# Minibinder replacements against an enterobacterial HNH motif protein

The binder covers a surface made of a short strand, the loop after it and an adjoining helix, on an HNH endonuclease signature motif containing protein from Enterobacteriaceae. All structures and binding outcomes here are computed, not measured.

Target sequence: MQARIGQGNFRAECLRLYPAGPVTGITFQPLLRASHIKPWSACQTAKERLDPHNGLMLAAHIDTLFDSGWISFANEGDILISNHLDFVTCDKLNLPERIIALPKSSYNYLQWHREYIFKG

Starting minibinder, 89 residues: SEYYSDYQKAKLLLKKMSEEDKERLKRLAEEGNVEEFARIVEKARKELGVKPENPAKFLAIVAAKAAGSIEIYEEMKKEFEKLLKRLNQ

Co-folded model of the target and the binder:
Amino acid sequence: MQARIGQGNFRAECLRLYPAGPVTGITFQPLLRASHIKPWSACQTAKERLDPHNGLMLAAHIDTLFDSGWISFANEGDILISNHLDFVTCDKLNLPERIIALPKSSYNYLQWHREYIFKG
Amino acid sequence: SEYYSDYQKAKLLLKKMSEEDKERLKRLAEEGNVEEFARIVEKARKELGVKPENPAKFLAIVAAKAAGSIEIYEEMKKEFEKLLKRLNQ
Repeated sequence: MQARIGQGNFRAECLRLYPAGPVTGITFQPLLRASHIKPWSACQTAKERLDPHNGLMLAAHIDTLFDSGWISFANEGDILISNHLDFVTCDKLNLPERIIALPKSSYNYLQWHREYIFKG
Repeated sequence: SEYYSDYQKAKLLLKKMSEEDKERLKRLAEEGNVEEFARIVEKARKELGVKPENPAKFLAIVAAKAAGSIEIYEEMKKEFEKLLKRLNQ
């Protein structure tokens, strides 16, 4: 009950925080993934792994960029783009400059992502 | 902020520039006047406190975006690389 429900609940709780994907504005939930900010494998506790504030609802291509560190986010919602992402790709993606302000409970996870995942 | 890429820094610079200045940059890029282009951008970026990681890349992005022509990026980058190499001698 607890372990299976806990993992399944992560997506449900992330959807409560993000009824639209914060980068793309997509509301069609099948196109959105509940992506860990601090990766599941890097989490020290089940609390971190299951915390919906350690998640974002991202479209698949945004999730790929975020997971691999081509993008990250400032706490206030500014999108950070790696200097290693080539200009043509970056320009064609047409990413917004800023998403919604992110919840304070996500700030420590975001700092971790900026420090350890983001390619700079 | 310190996390911003040269792409984002270039977009910020252009966002803060007047339409007159952006049109001037467009004409300079089209004319290949890399020295005057770089001088104007250098002044503007310093006033904004923008510090690019790769100055030639930054200048080429500004040129491509100001001209509305993604296709000029690689050639402009080469031209700015040559310019910056000369100035560093």

The target's strand runs from Asp78 to Ile81, the loop carries Asn83 and His84, and the helix presents Phe87, Val88, Cys90, Asp91 and Lys92. Below, residues numbered 78 or higher are the target's, and lower numbers are the binder's. Each mutant is made from, and compared with, the working design: the best so far, initially the starting sequence.

## D6K and K65R

Binder Asp6 packs against and hydrogen-bonds to target Asn83, while Lys65 lies on Phe87 and forms a salt bridge with Asp91. With D6K and K65R, predicted affinity falls sharply. Lys6 still hydrogen-bonds to Asn83, but Arg65 loses the salt bridge, and binder Tyr7 also lets go of Asp91. Leaving that carboxylate unpaired may be costly, though neither replacement can be blamed alone.

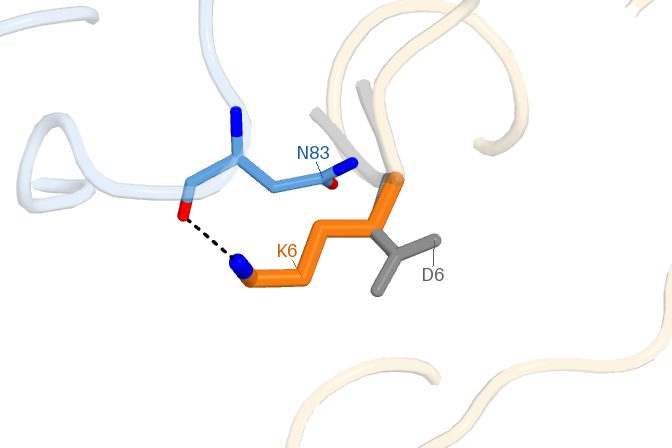
D6K beside target Asn83, with the old side chain gray, the new one orange and target residues blue. Throughout, dashed lines are the polar contacts of just the one model drawn; the discussion ignores those that don't recur across predictions.

## Q8N

Q8N shortens Gln8, which hydrogen-bonds to the backbone of target Ile79 and Ile81 and packs on Leu80 and Ile81. The mutant scores far below the working design, and no reliable binding mode emerges. One methylene shorter, asparagine probably cannot bring its amide to the strand.

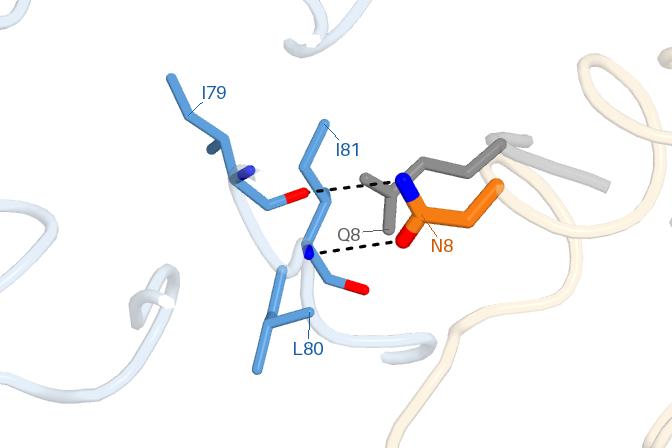
Q8N with target Ile79, Leu80 and Ile81.

## D6T and Y73I

D6T alters the aspartate on target Asn83, and Y73I a tyrosine resting on Phe87. The modelled interface deteriorates greatly. Thr6 keeps only its backbone hydrogen bond, Ile73 still meets Phe87, and binder Tyr3 and Tyr7 slip off Phe118 and Ile81, respectively. A looser N-terminal grip could be responsible.

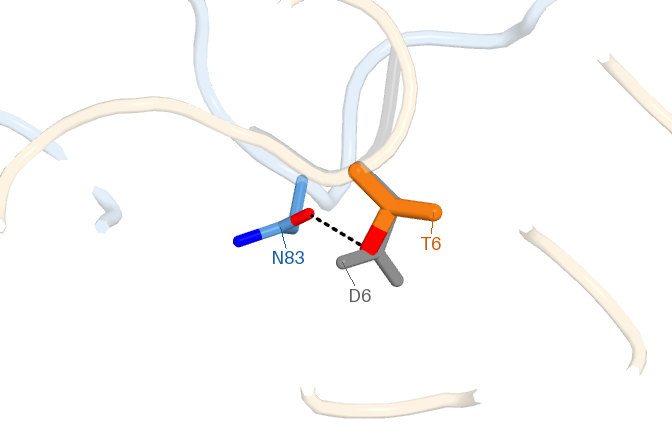
D6T next to target Asn83.

## Y7H and K15H

Tyr7, in the binder's first helix, packs against target Ile81, Phe87, Cys90 and Asp91 and hydrogen-bonds to Asp91. Lys15 pairs with Glu97. Combining Y7H and K15H decreases predicted affinity steeply and leaves the binder's placement uncertain. Histidine may be too small and polar for the tyrosine's niche, and it is a poor salt-bridge partner.

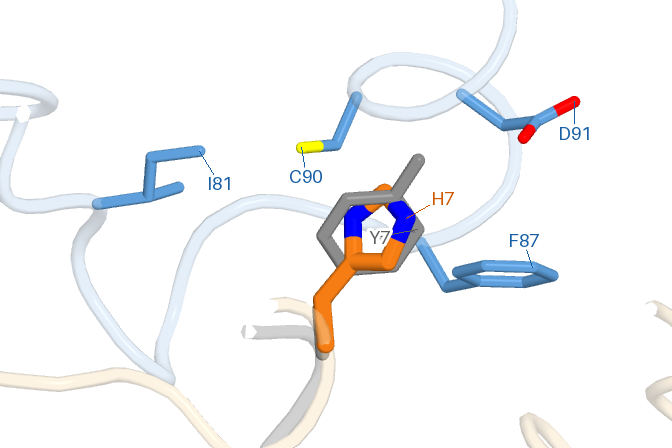
Y7H among target Ile81, Phe87, Cys90 and Asp91.

## Y7H and I61M

Here Y7H accompanies I61M, which replaces an isoleucine packed on target Phe87. The result scores far below the working design, again without a dependable pose. The shared His7 is the natural suspect, although it is never tested alone.

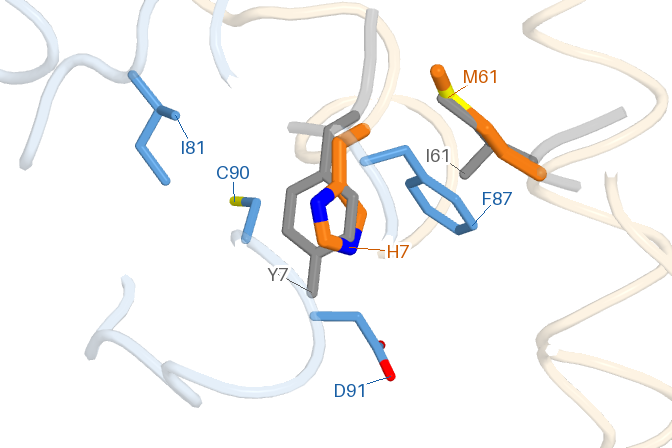
Y7H and I61M with target Ile81, Phe87, Cys90 and Asp91.

## Q8V

Q8V puts a branched hydrocarbon where glutamine hydrogen-bonds to the target strand. Predicted affinity falls a long way, and the complex has no well-defined arrangement. Valine lacks both the reach and the amide that the strand's backbone seems to require.

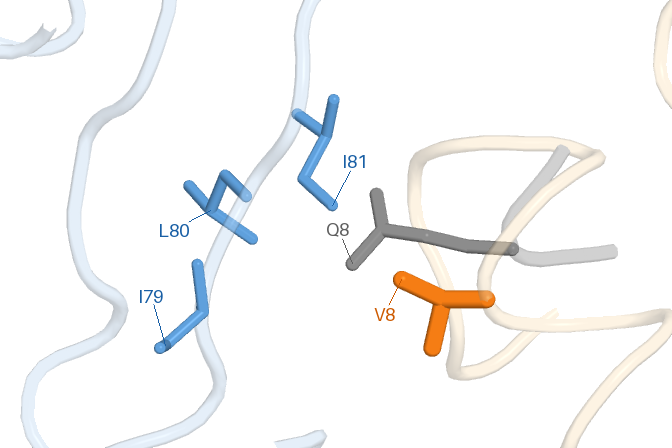
Q8V beside target Ile79, Leu80 and Ile81.

## K15H and I61T

K15H replaces the lysine paired with target Glu97, and I61T the isoleucine on Phe87. The modelled interface deteriorates. His15 finds no lasting partner, and although Thr61 still touches Phe87, binder Lys65 leaves that ring and Tyr7 leaves Ile81. Either the lost charge pair or thinner hydrophobic cover could account for this.

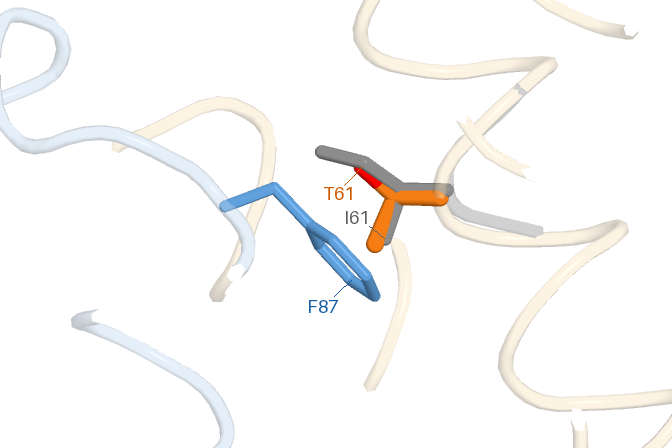
I61T against target Phe87.

## Y7F and Q8N

Y7F removes the hydroxyl that binds target Asp91, and Q8N shortens the glutamine on the strand. Together they score far below the working design, with no trustworthy placement. Q8N does this by itself, so little is learned about Phe7.

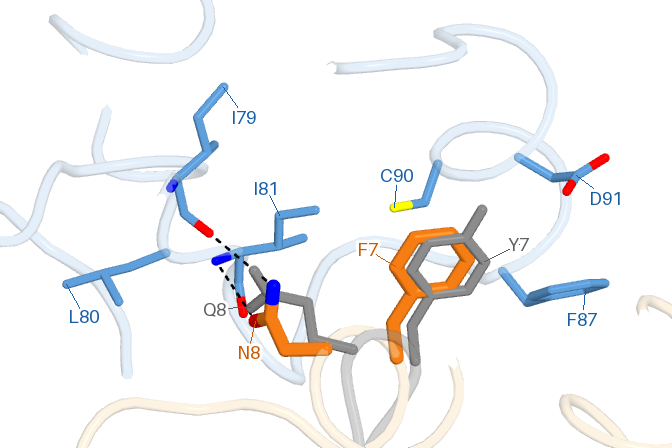
Y7F and Q8N with target Ile79 to Ile81, Phe87, Cys90 and Asp91.

## Y4S and Q8Y

Tyr4 hydrogen-bonds to target Asp78 and packs on it and Leu80, near Gln8 on the same strand. Under Y4S and Q8Y, predicted affinity decreases drastically and the pose becomes uncertain. Serine offers little packing surface, and tyrosine probably cannot mimic glutamine's amide, but their effects are not separated.

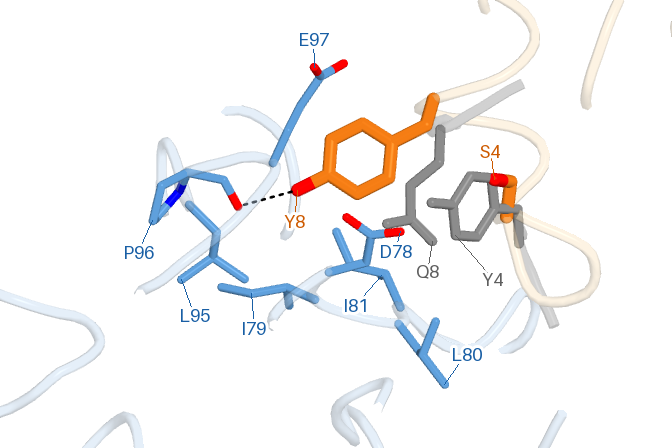
Y4S and Q8Y near target Asp78, Ile79, Leu80, Ile81 and Glu97.

## I70Y

I70Y changes an isoleucine in the binder's fifth helix that packs on target Phe87, Val88 and Asp91. Predicted affinity rises, and this mutant becomes the working design. Tyr70 keeps those contacts, extends to Lys92 and hydrogen-bonds to Asp91. The broad ring and polar tip apparently suit this partly hydrophobic, partly charged helix, outweighing contacts lost by binder Tyr3 and Ser5.

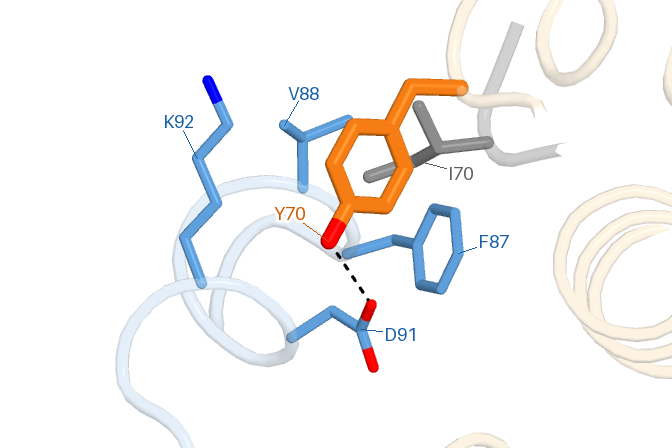
I70Y with target Phe87, Val88, Asp91 and Lys92.

## Y70A

Y70A trims the tyrosine spanning the target helix to a methyl group. The modelled interface deteriorates severely. Ala70 only grazes Phe87 and Asp91, and binder Lys65 comes off Phe87. Contacts regained near the N-terminus do not compensate, suggesting that this position needs bulk.

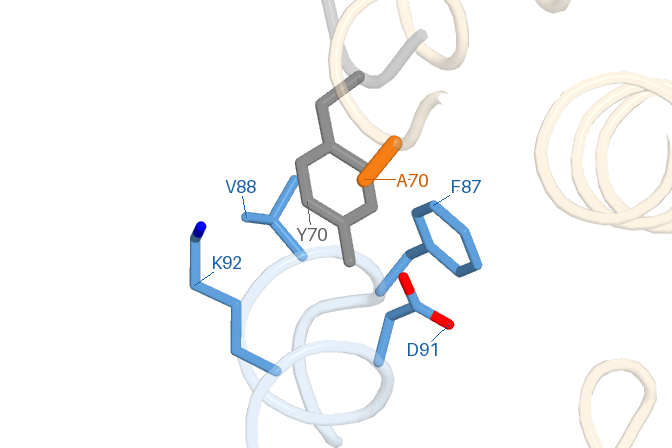
Y70A facing target Phe87, Val88, Asp91 and Lys92.

## E53Y and K57Q

In the working design, loop residue Glu53 hydrogen-bonds to target Asn83, and Lys57 to that residue's backbone. The mutant with E53Y and K57Q scores above it, so both replacements are carried forward alongside Tyr70. Tyr53 packs on Asn83 and His84 and hydrogen-bonds to His84, while Gln57 preserves the backbone bond. Wider coverage of the target loop plausibly helps, but the gain belongs to the pair.

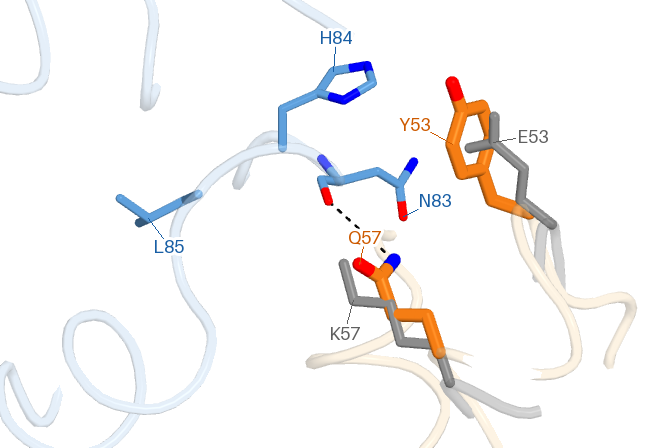
E53Y and K57Q by target Asn83, His84 and Leu85.

## Y3L

Y3L replaces a tyrosine lying on target Leu80 and Arg114. Predicted affinity is essentially unchanged, and the working design keeps Tyr3. Leu3 touches only Leu80, while binder Tyr4 gains packing on Asp78 and Gln57 loses its hydrogen bond. The Arg114 contact appears dispensable.

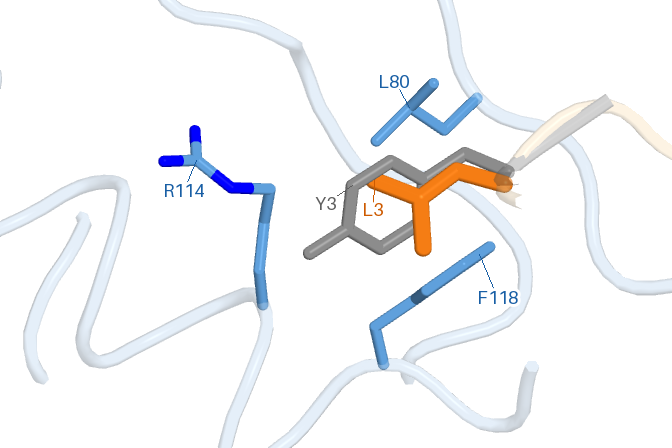
Y3L near target Leu80, Arg114 and Phe118.

## Y70L

Y70L puts leucine in place of the tyrosine that covers the target helix and binds Asp91. Predicted affinity decreases. Leu70 packs on the same residues but cannot hydrogen-bond to Asp91. Since the loss is milder than with alanine, size and the hydroxyl probably both contribute.

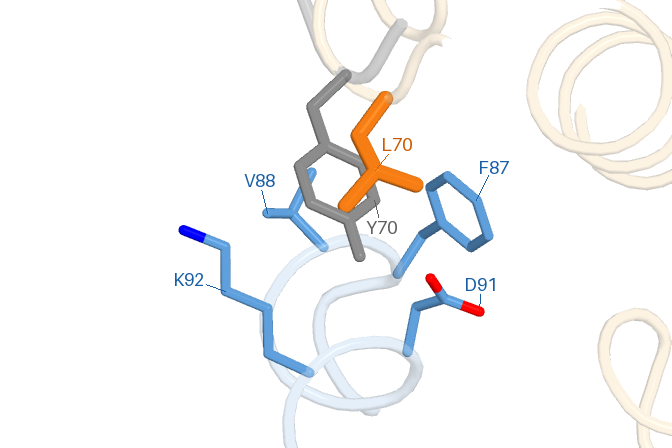
Y70L against target Phe87, Val88, Asp91 and Lys92.

## Y7F and Y70S

Y7F and Y70S replace the tyrosines that hydrogen-bond to target Asp91 and pack on Phe87. The modelled interface deteriorates markedly. Phe7 stays on Ile81, Phe87 and Cys90 but loses Asp91, and Ser70 merely brushes the helix. A short side chain at 70 might explain this alone, as alanine suggests, so the value of the Tyr7 hydroxyl remains open.

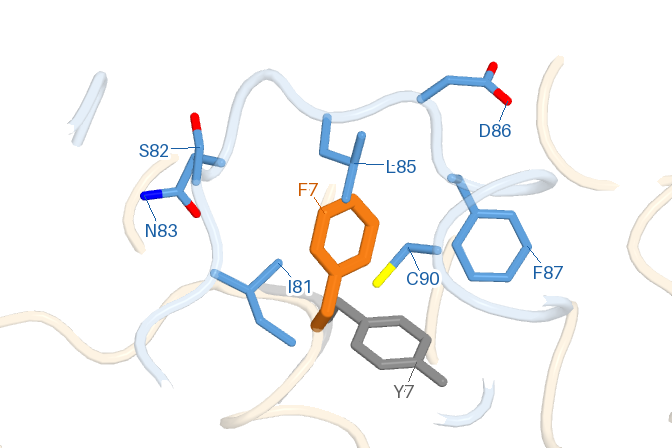
Y7F amid target Ile81, Asn83, Leu85, Phe87 and Cys90.

## S5H and Y53E

Ser5 sits against target Ile81 and Asn83, and Tyr53 covers Asn83 and His84. With S5H and Y53E, the mutant scores far below the working design and has no credible pose. Earlier designs dock with Glu53, which points tentatively to crowding by His5.

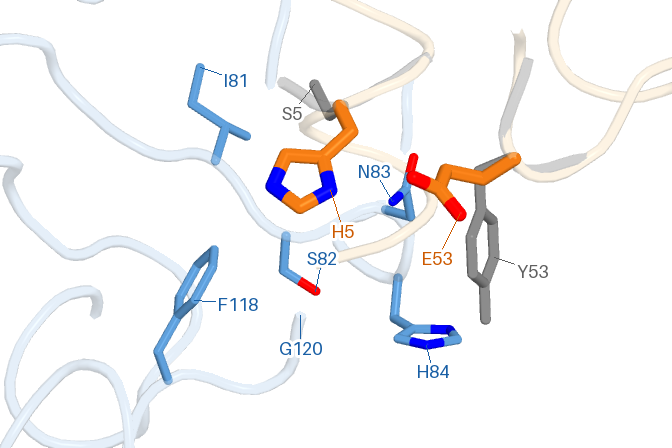
S5H and Y53E, laid onto the earlier design's pose, with target Ile81, Ser82, Asn83 and His84.

## K65L and Y73F

K65L and Y73F change residues packed on target Phe87, of which Lys65 also pairs with Asp91. Predicted affinity falls. Leu65 and Phe73 both stay on the ring, but the salt bridge disappears, as does the hydrogen bond from binder Gln57. The missing charge is a likely cause, though it is not isolated.

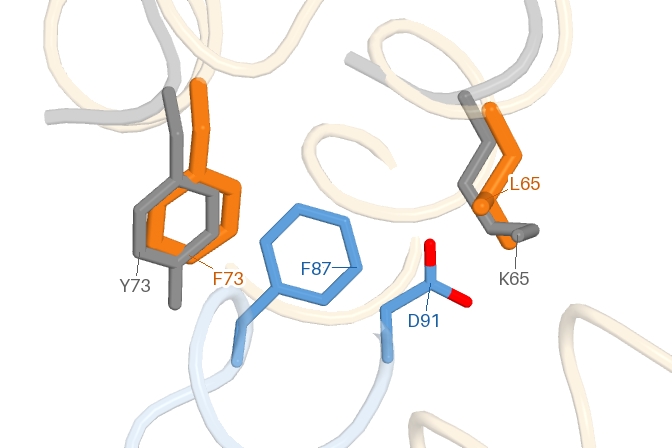
K65L and Y73F with target Phe87 and Asp91.

## Q57Y

Q57Y replaces the glutamine bonded to the backbone of target Asn83. This mutant scores below the working design. Tyr57 packs on Phe87 instead, binder Tyr53 loses His84 and Ser5 loses Ile81, although Lys15 regains Glu97. The ring seems to disturb its neighbours' hold on the target loop.

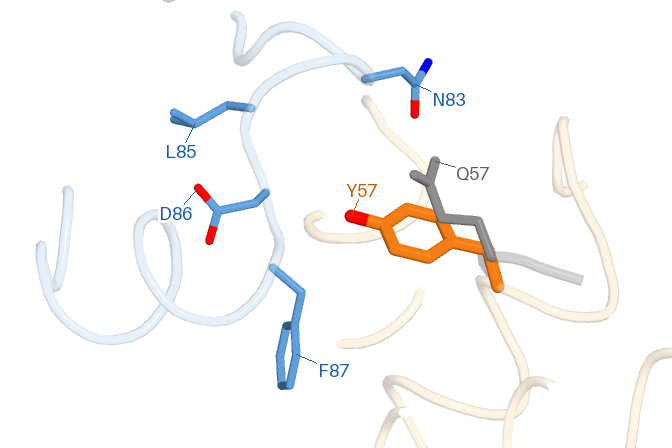
Q57Y near target Asn83, Leu85, Asp86 and Phe87.

## S5F

S5F enlarges the serine tucked against target Ile81 and Asn83. Predicted affinity falls steeply, and no convincing complex forms in the model. As with histidine, there is probably too little room for a ring.

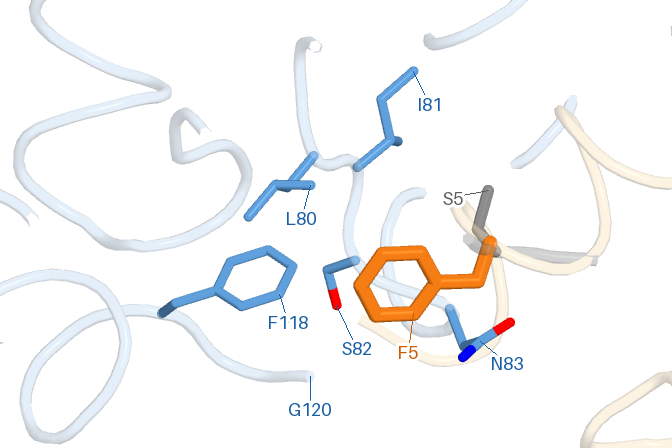
S5F, laid onto the earlier design's pose, with target Leu80 to Asn83 and Phe118.

## The best design

The best design carries E53Y, K57Q and I70Y. It scores far above the starting binder, and its interface is predicted with confidence.

Final sequence: SEYYSDYQKAKLLLKKMSEEDKERLKRLAEEGNVEEFARIVEKARKELGVKPYNPAQFLAIVAAKAAGSYEIYEEMKKEFEKLLKRLNQ

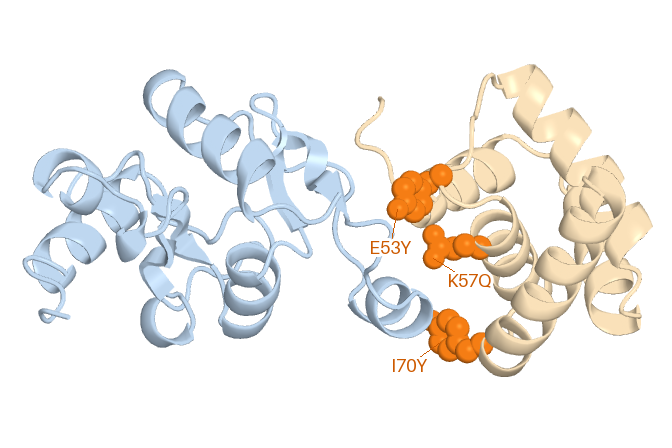
The whole final complex, with the target pale blue, the binder pale orange and side chains that differ from the start as orange spheres.

## What this target wants

On the target strand, the predictions favor glutamine at binder position 8, long enough to hydrogen-bond to the backbone, and a small residue such as serine at 5. Position 3 accepts tyrosine or leucine.

On the target helix, they favor enclosing Phe87 with binder Tyr7, Ile61, Ala64, Lys65, Tyr70 and Tyr73, while giving Asp91 hydroxyls from Tyr7 and Tyr70 and a positive charge from Lys65. The evidence is clearest at 70, where a large side chain with a hydrogen-bonding tip does best. At the target's Asn83 and His84, the favored combination is Tyr53 with Gln57, alongside the original Asp6.

The models argue against rings at 5 or 57, shorter side chains at 8 and small ones at 70. Histidine at 7 and losing the Lys65 salt bridge also look unfavorable, though both are seen only alongside other replacements.